# Fitting a nanobody to the RelE toxin

How can a binder grip a surface where oily side chains, charged groups and backbone hydrogen-bonding sites lie side by side? That is the problem posed by this site on the addiction module toxin RelE from the Microgenomates group, where a strand runs beside helices. Covering nonpolar surface is favorable, but polar groups that lose their water need new partners.

Target sequence: MYEIILSPLAVKRYKRIGTKEQPKADRKIESLSNNPFIGKALSGEYKGRFSLRAWPLRIIYTIDREAQTVTIITINYRGSVYKN

Starting nanobody: QVQLVESGGGLVQAGGSLRLSCAVSGRTDNVAAVGWFRQAPGKEREFVATISLIFDKTLYADSVKGRFTISRDTAKNMVFLQMNSLKIEDTALYYCAVDLEDRFKPPKDEDDFDYWGQGTQVTVSS

A model of the two together, with the target as the first chain:
């Protein structure tokens, strides 16, 4: 199983998730512990990152297979993940 | 730097209760979890309980589950261990410790914790 670590940005964003959406985010994050490859591998400037849908949220993360860790980079509502 | 001061230890009869306190000071905005460990004479230090501050999730050792409760007071940077139905085998030096890494699951391994207090003695007599 993989250990899940949250980046500082992911912690900040998690705290802003509505109470209705937090249980769904939690379930999706837990699923990454069992199989972190269920998300979609990203390409281009985001190469090396993965995206997991948790509508209305999107979870961006990385995988370190050697350390057996997943790092959650950010959690955003859809439509805001790629905006400044 | 994070500094930890435990208090609330003492002598208590079996079946009694104590509440331990862990005062956390210094750069407390980085503290992700607080745990309690204990060490009896001649034994290895063992996990007791942990609370994750971002997720408000708790984890207990099987030996204390149902008897001990970990809680926090965010306004005062305090973490507590309420120990009820105390047994002679609960006699130990109790340490609080902090983890600076934001783990999804509450940590329970000594190596996950970055700073440790000096400990407070709990002695349970028959």
């Amino acid at each position: 199983m993989y250990e899940i670590i949250l980046s500082p940005l992911a912690v900040k964003r998690y705290k802003r998730i509505g109470t209705k959406e937090q249980p769904k985010a939690d379930r999706k994050i837990e699923s990454l512990s069992n199989n972190p490859f269920i998300g979609k591998a990203l390409s281009g400037e985001y190469k090396g990152r993965f995206s997991l849908r948790a509508w209305p949220l999107r979870i961006i993360y990385t995988i370190d297979r050697e350390a057996q860790t997943v790092t959650i980079i950010t959690i955003n509502y859809r439509g805001s993940v790629y905006k400044n | 730097q994070v500094q930890l001061v435990e208090s609330g230890g003492g002598l208590v009869q079996a079946g009694g209760s104590l509440r331990l306190s862990c005062a956390v000071s210094g750069r407390t905005d980085n503290v992700a979890a607080v745990g309690w460990f204990r060490q009896a004479p001649g034994k290895e230090r063992e996990f007791v309980a942990t609370i994750s501050l971002i997720f408000d999730k708790t984890l207990y050792a099987d030996s204390v589950k149902g008897r001990f409760t970990i809680s926090r007071d965010t306004a005062k940077n305090m973490v507590f261990l309420q120990m009820n139905s105390l047994k002679i085998e609960d006699t130990a030096l109790y340490y609080c410790a902090v983890d600076l890494e934001d783990r999804f699951k509450p940590p329970k391994d000594e190596d996950d914790f970055d700073y440790w207090g000096q400990g407070t003695q709990v002695t349970v007599s028959s």

The structures and binding effects described here are computed, and however reasonable they look, none has been measured. Residues are numbered sequentially along each chain, without an antibody numbering scheme.

The nanobody begins with its CDR3 loop along the target's strand and its CDR2 loop against a helix. Each variant makes one substitution in the baseline, the best design up to that point.

## Lysine in place of Arg103

The binder's Arg103, in CDR3, lies against the target's Glu3 and Ile5 and forms a salt bridge with Glu3. Can lysine do the same job?

Result: Lysine is predicted to destabilize the complex, and the baseline stands. No reliable binding arrangement emerges. The charge is preserved, so the position may depend on arginine's reach or its flat, hydrogen-bonding guanidinium group.

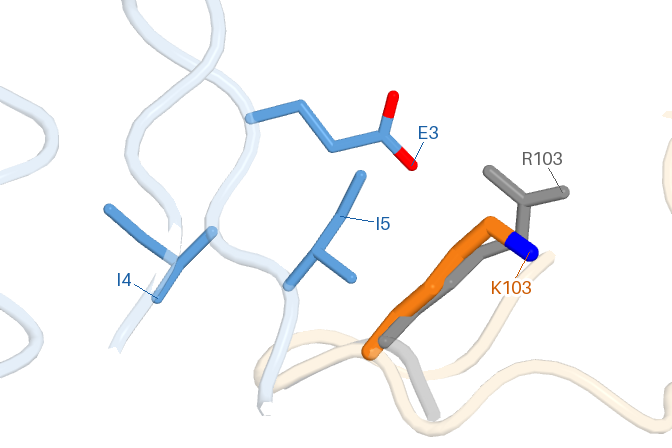
Lysine in place of Arg103 near Glu3, Ile4 and Ile5, with the old side chain gray, the new one orange and target residues blue. Each close-up shows one of several predicted models, with close polar atoms joined by dashes; the text counts only contacts that most of the models share.

## Tyrosine in place of Phe104

In CDR3, Phe104 makes a backbone-to-backbone hydrogen bond with the target's Ile4 and nestles among Ile4, Asp26, Ile29 and Glu30. What does adding a hydroxyl to its ring do?

Result: The complex is predicted to be less stable, so phenylalanine stays. The variant cannot be placed on the target with confidence, which leaves no contacts to explain the loss.

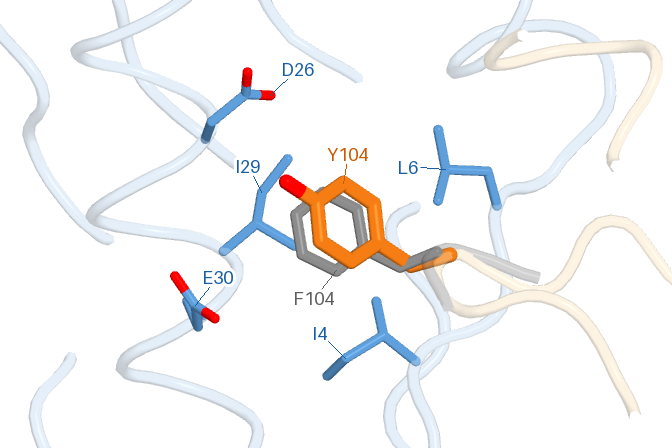
Tyrosine in place of Phe104, with the target's Ile4, Leu6, Asp26, Ile29 and Glu30.

## Phenylalanine in place of Asp102

Asp102, also in CDR3, hydrogen-bonds through its backbone to that of the target's Leu6 and touches Val11. How does an aromatic ring compare with a carboxylate here?

Result: This substitution is predicted to stabilize the complex greatly, and the variant becomes the baseline. Phe102 keeps the backbone bond and rests on Leu6 as well as Val11. The gain probably comes from exchanging a charge, costly to bury, for a side chain as nonpolar as its neighbors.

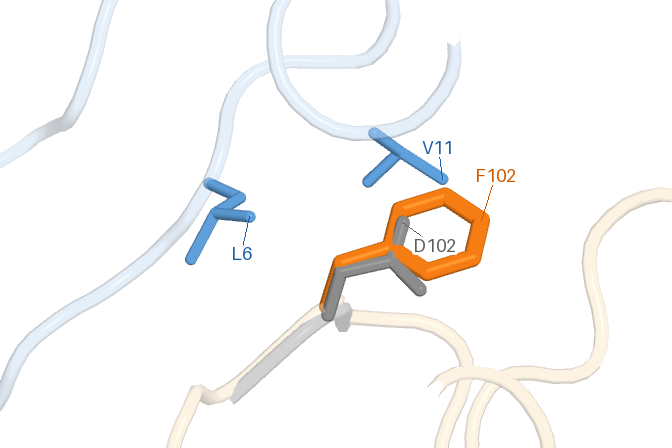
Phenylalanine in place of Asp102, beside the target's Leu6 and Val11.

## Methionine in place of Phe104

With Phe102 in place, the binder's Phe104 still sits among the target's Ile4, Asp26, Ile29 and Glu30. Can a flexible, nonpolar chain stand in for the ring?

Result: Methionine is predicted to destabilize the complex and is not kept. It meets the same residues and preserves the backbone bond to Ile4, while the binder's Lys57 gains a salt bridge to the target's Glu30. These contacts do not explain the decline, though a flexible chain may fill the space less well than a ring.

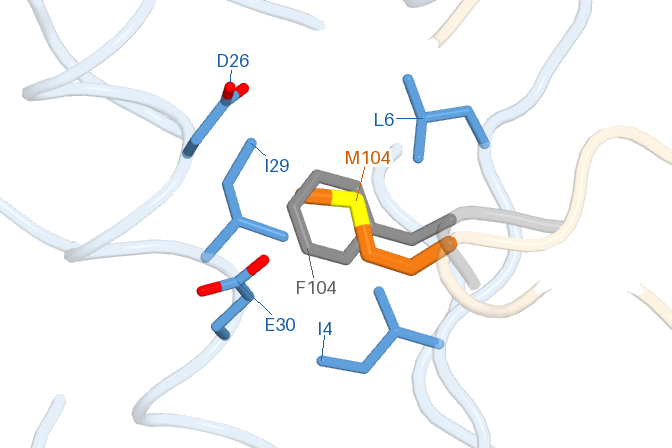
Methionine in place of Phe104, among the target's Ile4, Leu6, Asp26, Ile29 and Glu30.

## Asparagine in place of Phe104

The target residues around Phe104 include the acidic Asp26 and Glu30 as well as the nonpolar Ile4 and Ile29. How does a small polar amide fare in this mixed setting?

Result: A large destabilization is predicted, leaving the baseline as it is. The nanobody finds no dependable fit. Asparagine is probably too short and polar to cover the isoleucines.

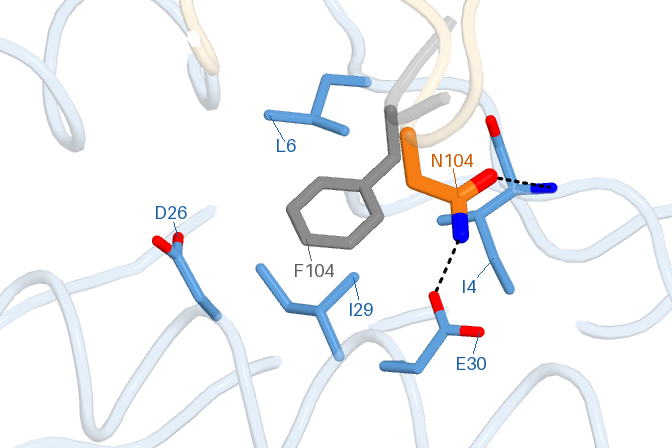
Asparagine in place of Phe104, shown with Ile4, Leu6, Asp26, Ile29 and Glu30 of the target.

## Leucine in place of Phe104

Phe104 presents a flat face to its surroundings, which include the target's Ile4 and Ile29. What happens with a branched hydrocarbon instead?

Result: Leucine is predicted to destabilize the complex severely, and Phe104 remains. The binding geometry becomes uncertain. Together with methionine, this suggests that size and shape matter here beyond hydrophobicity alone.

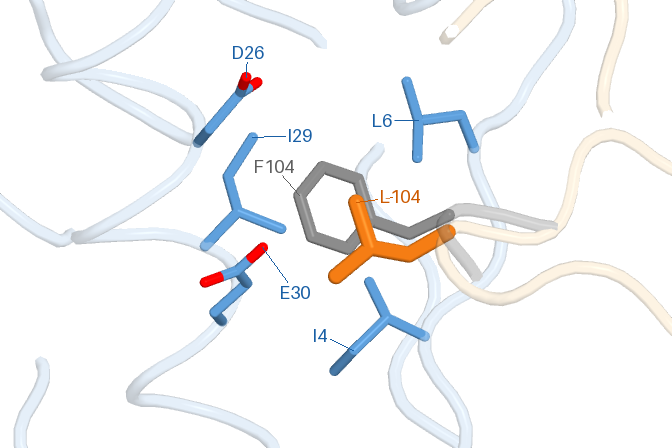
Leucine in place of Phe104, next to the target's Ile4, Leu6, Asp26, Ile29 and Glu30.

## Valine in place of Arg103

In the current baseline, Arg103 lies against the target's Glu3 and forms a salt bridge with it, but no longer touches Ile5. Does valine, a residue common in strands, suit this position?

Result: The predicted complex is far less stable, so arginine is retained. No trustworthy placement is found. Valine has neither the length nor the charge to pair with Glu3, a likely cause of the loss.

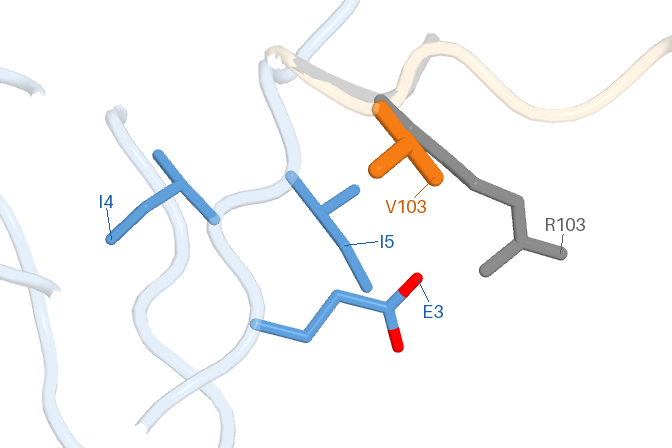
Valine in place of Arg103, near the target's Glu3, Ile4 and Ile5.

## Tyrosine in place of Phe104, alongside Phe102

Phe104 touches the target's Ile4, Asp26, Ile29 and Glu30, as it does in the starting design. How does tyrosine behave now that position 102 holds phenylalanine?

Result: Predicted stability is about the same, and the baseline does not change. Tyr104 preserves the ring's contacts and the backbone bond, reaches Leu6 and hydrogen-bonds to Asp26. That new bond may only repay the cost of taking the hydroxyl out of water. The same substitution is unfavorable in the starting design, so its effect depends on the rest of the loop.

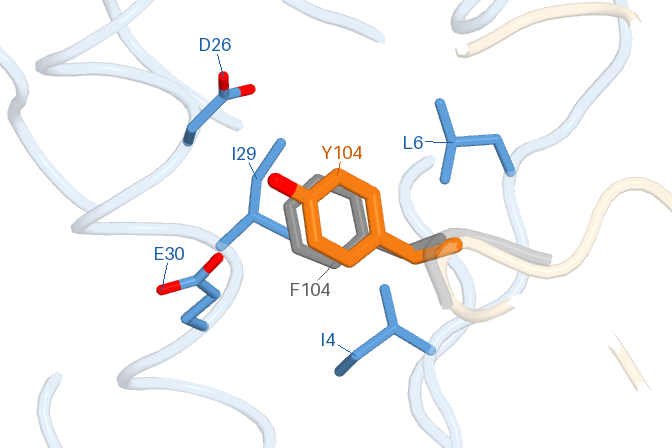
Tyrosine in place of Phe104 in the Phe102 design, with the target's Ile4, Leu6, Asp26, Ile29 and Glu30.

## Leucine in place of Arg103

Arg103 both packs against the target's Glu3 and complements its charge. Can leucine, which reaches farther than valine, serve here?

Result: Leucine is predicted to destabilize the complex markedly and is set aside. The model yields no convincing bound arrangement. Extra hydrocarbon apparently cannot replace arginine's pairing with the glutamate.

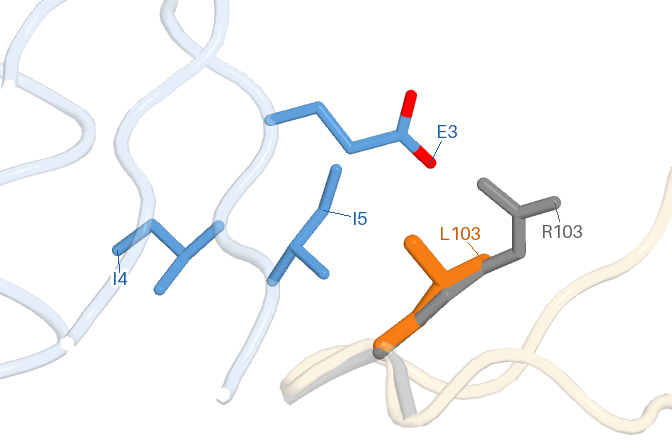
Leucine in place of Arg103, with Glu3, Ile4 and Ile5 of the target.

## Tyrosine in place of Arg103

Arg103 offers the target's Glu3 a planar, charged group that donates hydrogen bonds. Tyrosine is also flat and a donor, but neutral. How does it compare?

Result: Stability is predicted to fall steeply, and Arg103 stays. How this variant would sit on the target is unresolved. Given the lysine result, the position seems to need arginine's charge and geometry together.

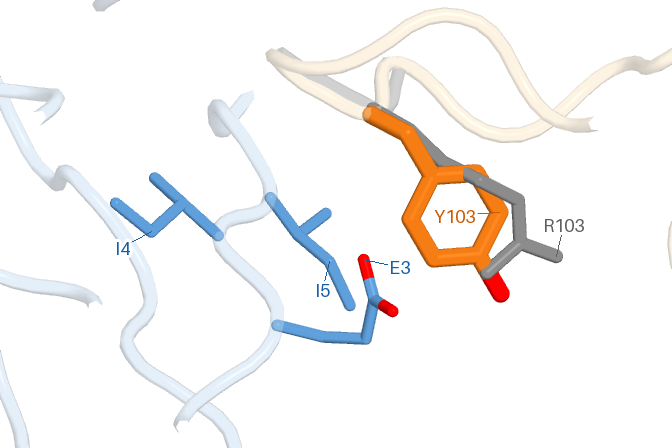
Tyrosine in place of Arg103, beside the target's Glu3, Ile4 and Ile5.

## Valine in place of Phe102

The binder's Phe102 covers the target's Leu6 and Val11 and shares a backbone hydrogen bond with Leu6. What does a smaller nonpolar side chain do here?

Result: Valine is predicted to leave stability essentially unchanged, and Phe102 is carried forward. Val102 makes the same contacts, including the backbone bond. Phenylalanine's advantage over aspartate therefore probably reflects nonpolar character more than the ring itself.

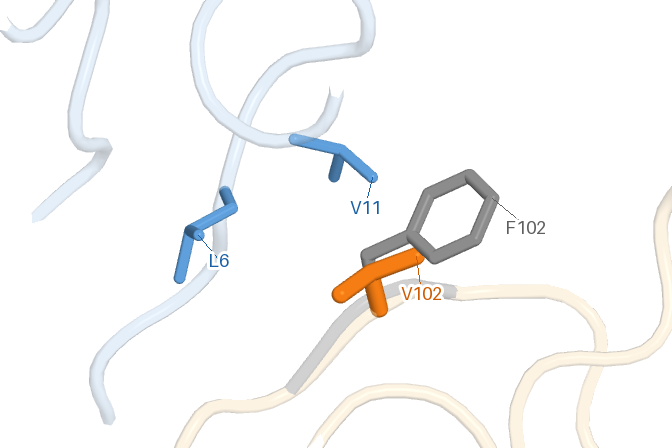
Valine in place of Phe102, next to the target's Leu6 and Val11.

## Valine in place of Phe55

In CDR2, Phe55 leans on the target's Leu6 and Tyr14. What follows from shrinking it to valine?

Result: The substitution is predicted to stabilize the complex, making this variant the baseline. Val55 touches Tyr14 but gives up Leu6. Elsewhere, the binder's Lys57 forms a salt bridge with the target's Asp26, Phe102 reaches Pro8, and Phe104 reaches Tyr14. Removing bulk may let both loops settle more closely onto the target.

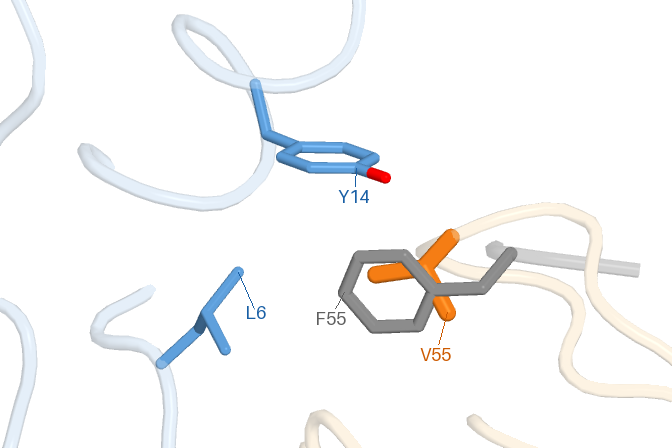
Valine in place of Phe55, with the target's Leu6 and Tyr14.

## Arginine in place of Glu101

Glu101, in CDR3, rests on the target's Ile5, on the strand that also carries Glu3. What does reversing its charge do?

Result: Arginine is predicted to stabilize the complex and joins the baseline. It keeps the Ile5 contact and adds a salt bridge to Glu3, which Arg103 also engages. A likely repulsion between acids gives way to an attraction.

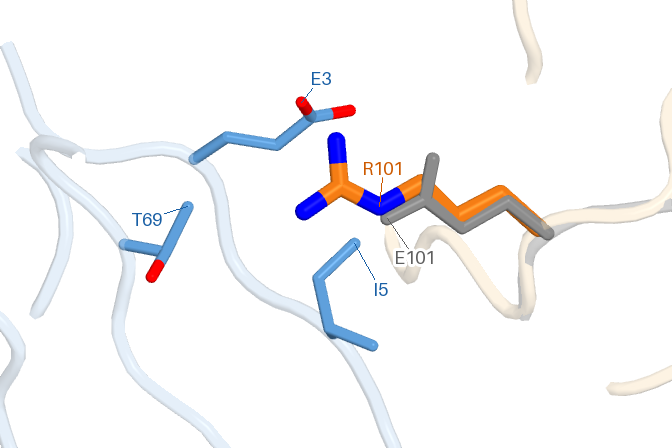
Arginine in place of Glu101, near the target's Glu3, Ile5 and Thr69.

## Arginine in place of Ile54

In this baseline, Ile54 of CDR2 touches the target's Val11, on the helix bearing Lys15. How does a long, positive side chain fare here?

Result: The variant is predicted to destabilize the complex strongly, so Ile54 is kept. Arg54 still meets Val11, but the neighboring Leu53 of the binder loses a backbone hydrogen bond to Lys15. Arginine's bulk, or its charge near that lysine, may push the loop out of position.

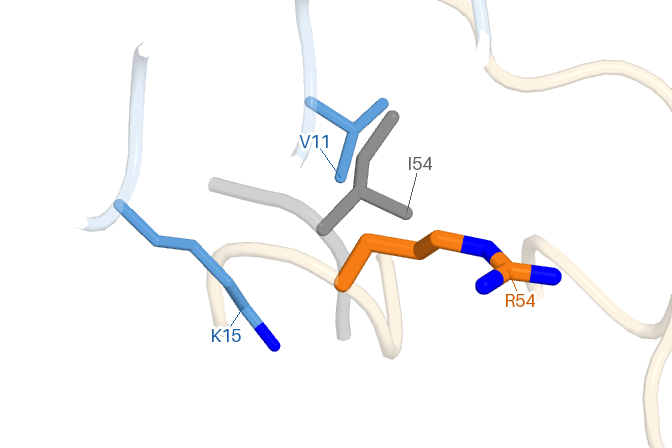
Arginine in place of Ile54, beside the target's Val11 and Lys15.

## Asparagine in place of Phe104, alongside Val55, Arg101 and Phe102

Phe104 now touches the target's Leu6 and Tyr14 in addition to Ile4, Asp26, Ile29 and Glu30. How does asparagine fare in this altered interface?

Result: A large loss of stability is again predicted, and the baseline holds. The variant has no well-defined position on the target. The gains elsewhere apparently cannot make up for the missing ring.

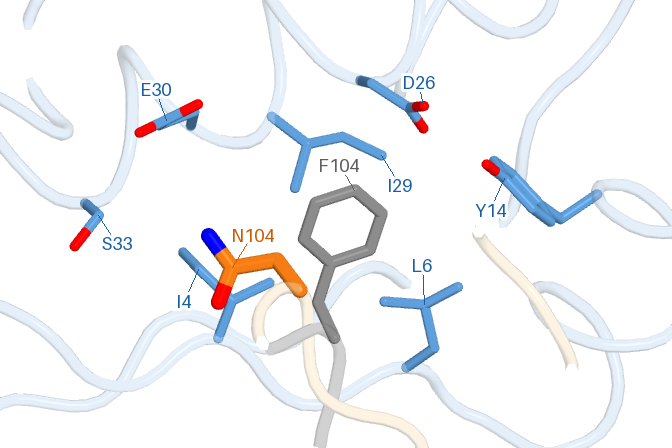
Asparagine in place of Phe104, with the target's Ile4, Leu6, Tyr14, Asp26, Ile29, Glu30 and Ser33.

## Lysine in place of Arg101

The binder's Arg101 lies on the target's Ile5 and forms a salt bridge with Glu3. Are the two basic residues interchangeable here?

Result: The predicted stability is comparable, and Arg101 remains. Lys101 reproduces both interactions. Unlike position 103, this one seems satisfied by either long, positively charged side chain.

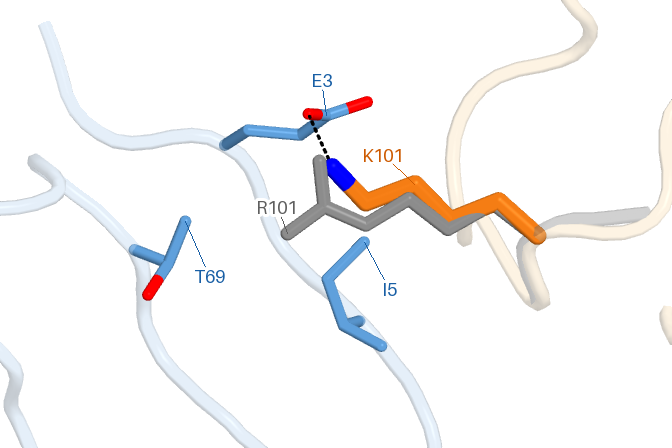
Lysine in place of Arg101, with the target's Glu3, Ile5 and Thr69.

## The best design

The best design carries valine in place of Phe55, arginine in place of Glu101 and phenylalanine in place of Asp102. Its interface is modelled with confidence, and its complex is predicted to be far more stable than the starting one.

Final nanobody: QVQLVESGGGLVQAGGSLRLSCAVSGRTDNVAAVGWFRQAPGKEREFVATISLIVDKTLYADSVKGRFTISRDTAKNMVFLQMNSLKIEDTALYYCAVDLRFRFKPPKDEDDFDYWGQGTQVTVSS

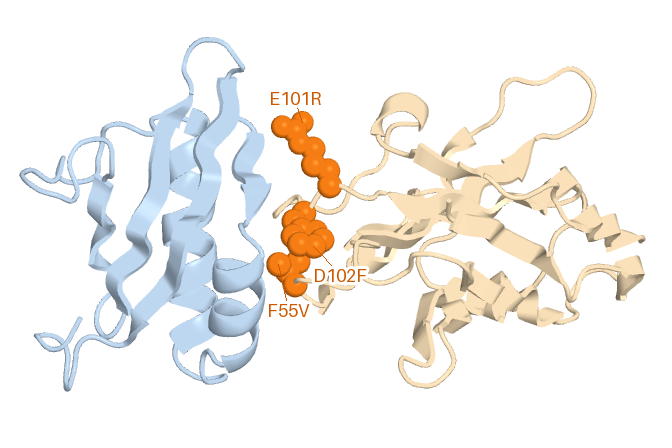
The whole final complex, with the target pale blue, the binder pale orange and the side chains that differ from the start as orange spheres.

## What this target wants from a binder

The predictions favor a CDR3 that pairs its backbone with the target's Ile4 and Leu6, through binder positions 104 and 102. Position 104 needs an aromatic ring between the strand and the helices. Phenylalanine is the dependable choice, tyrosine matches it only with Phe102 present, and methionine, leucine and asparagine are best avoided. Position 102 prefers a nonpolar side chain, phenylalanine or valine, to aspartate against the target's Leu6 and Val11.

Near the target's Glu3, the predictions favor positive charge. Binder position 101 takes arginine or lysine over glutamate, whereas position 103 prefers arginine to every alternative tried.

In CDR2, they favor compact nonpolar residues: isoleucine over arginine at position 54 against the target's Val11, and valine over phenylalanine at position 55 against Tyr14. The binder's Leu53 backbone bond to Lys15 and Lys57 salt bridge to Asp26 complete the modelled interface, though neither binder position is tested directly.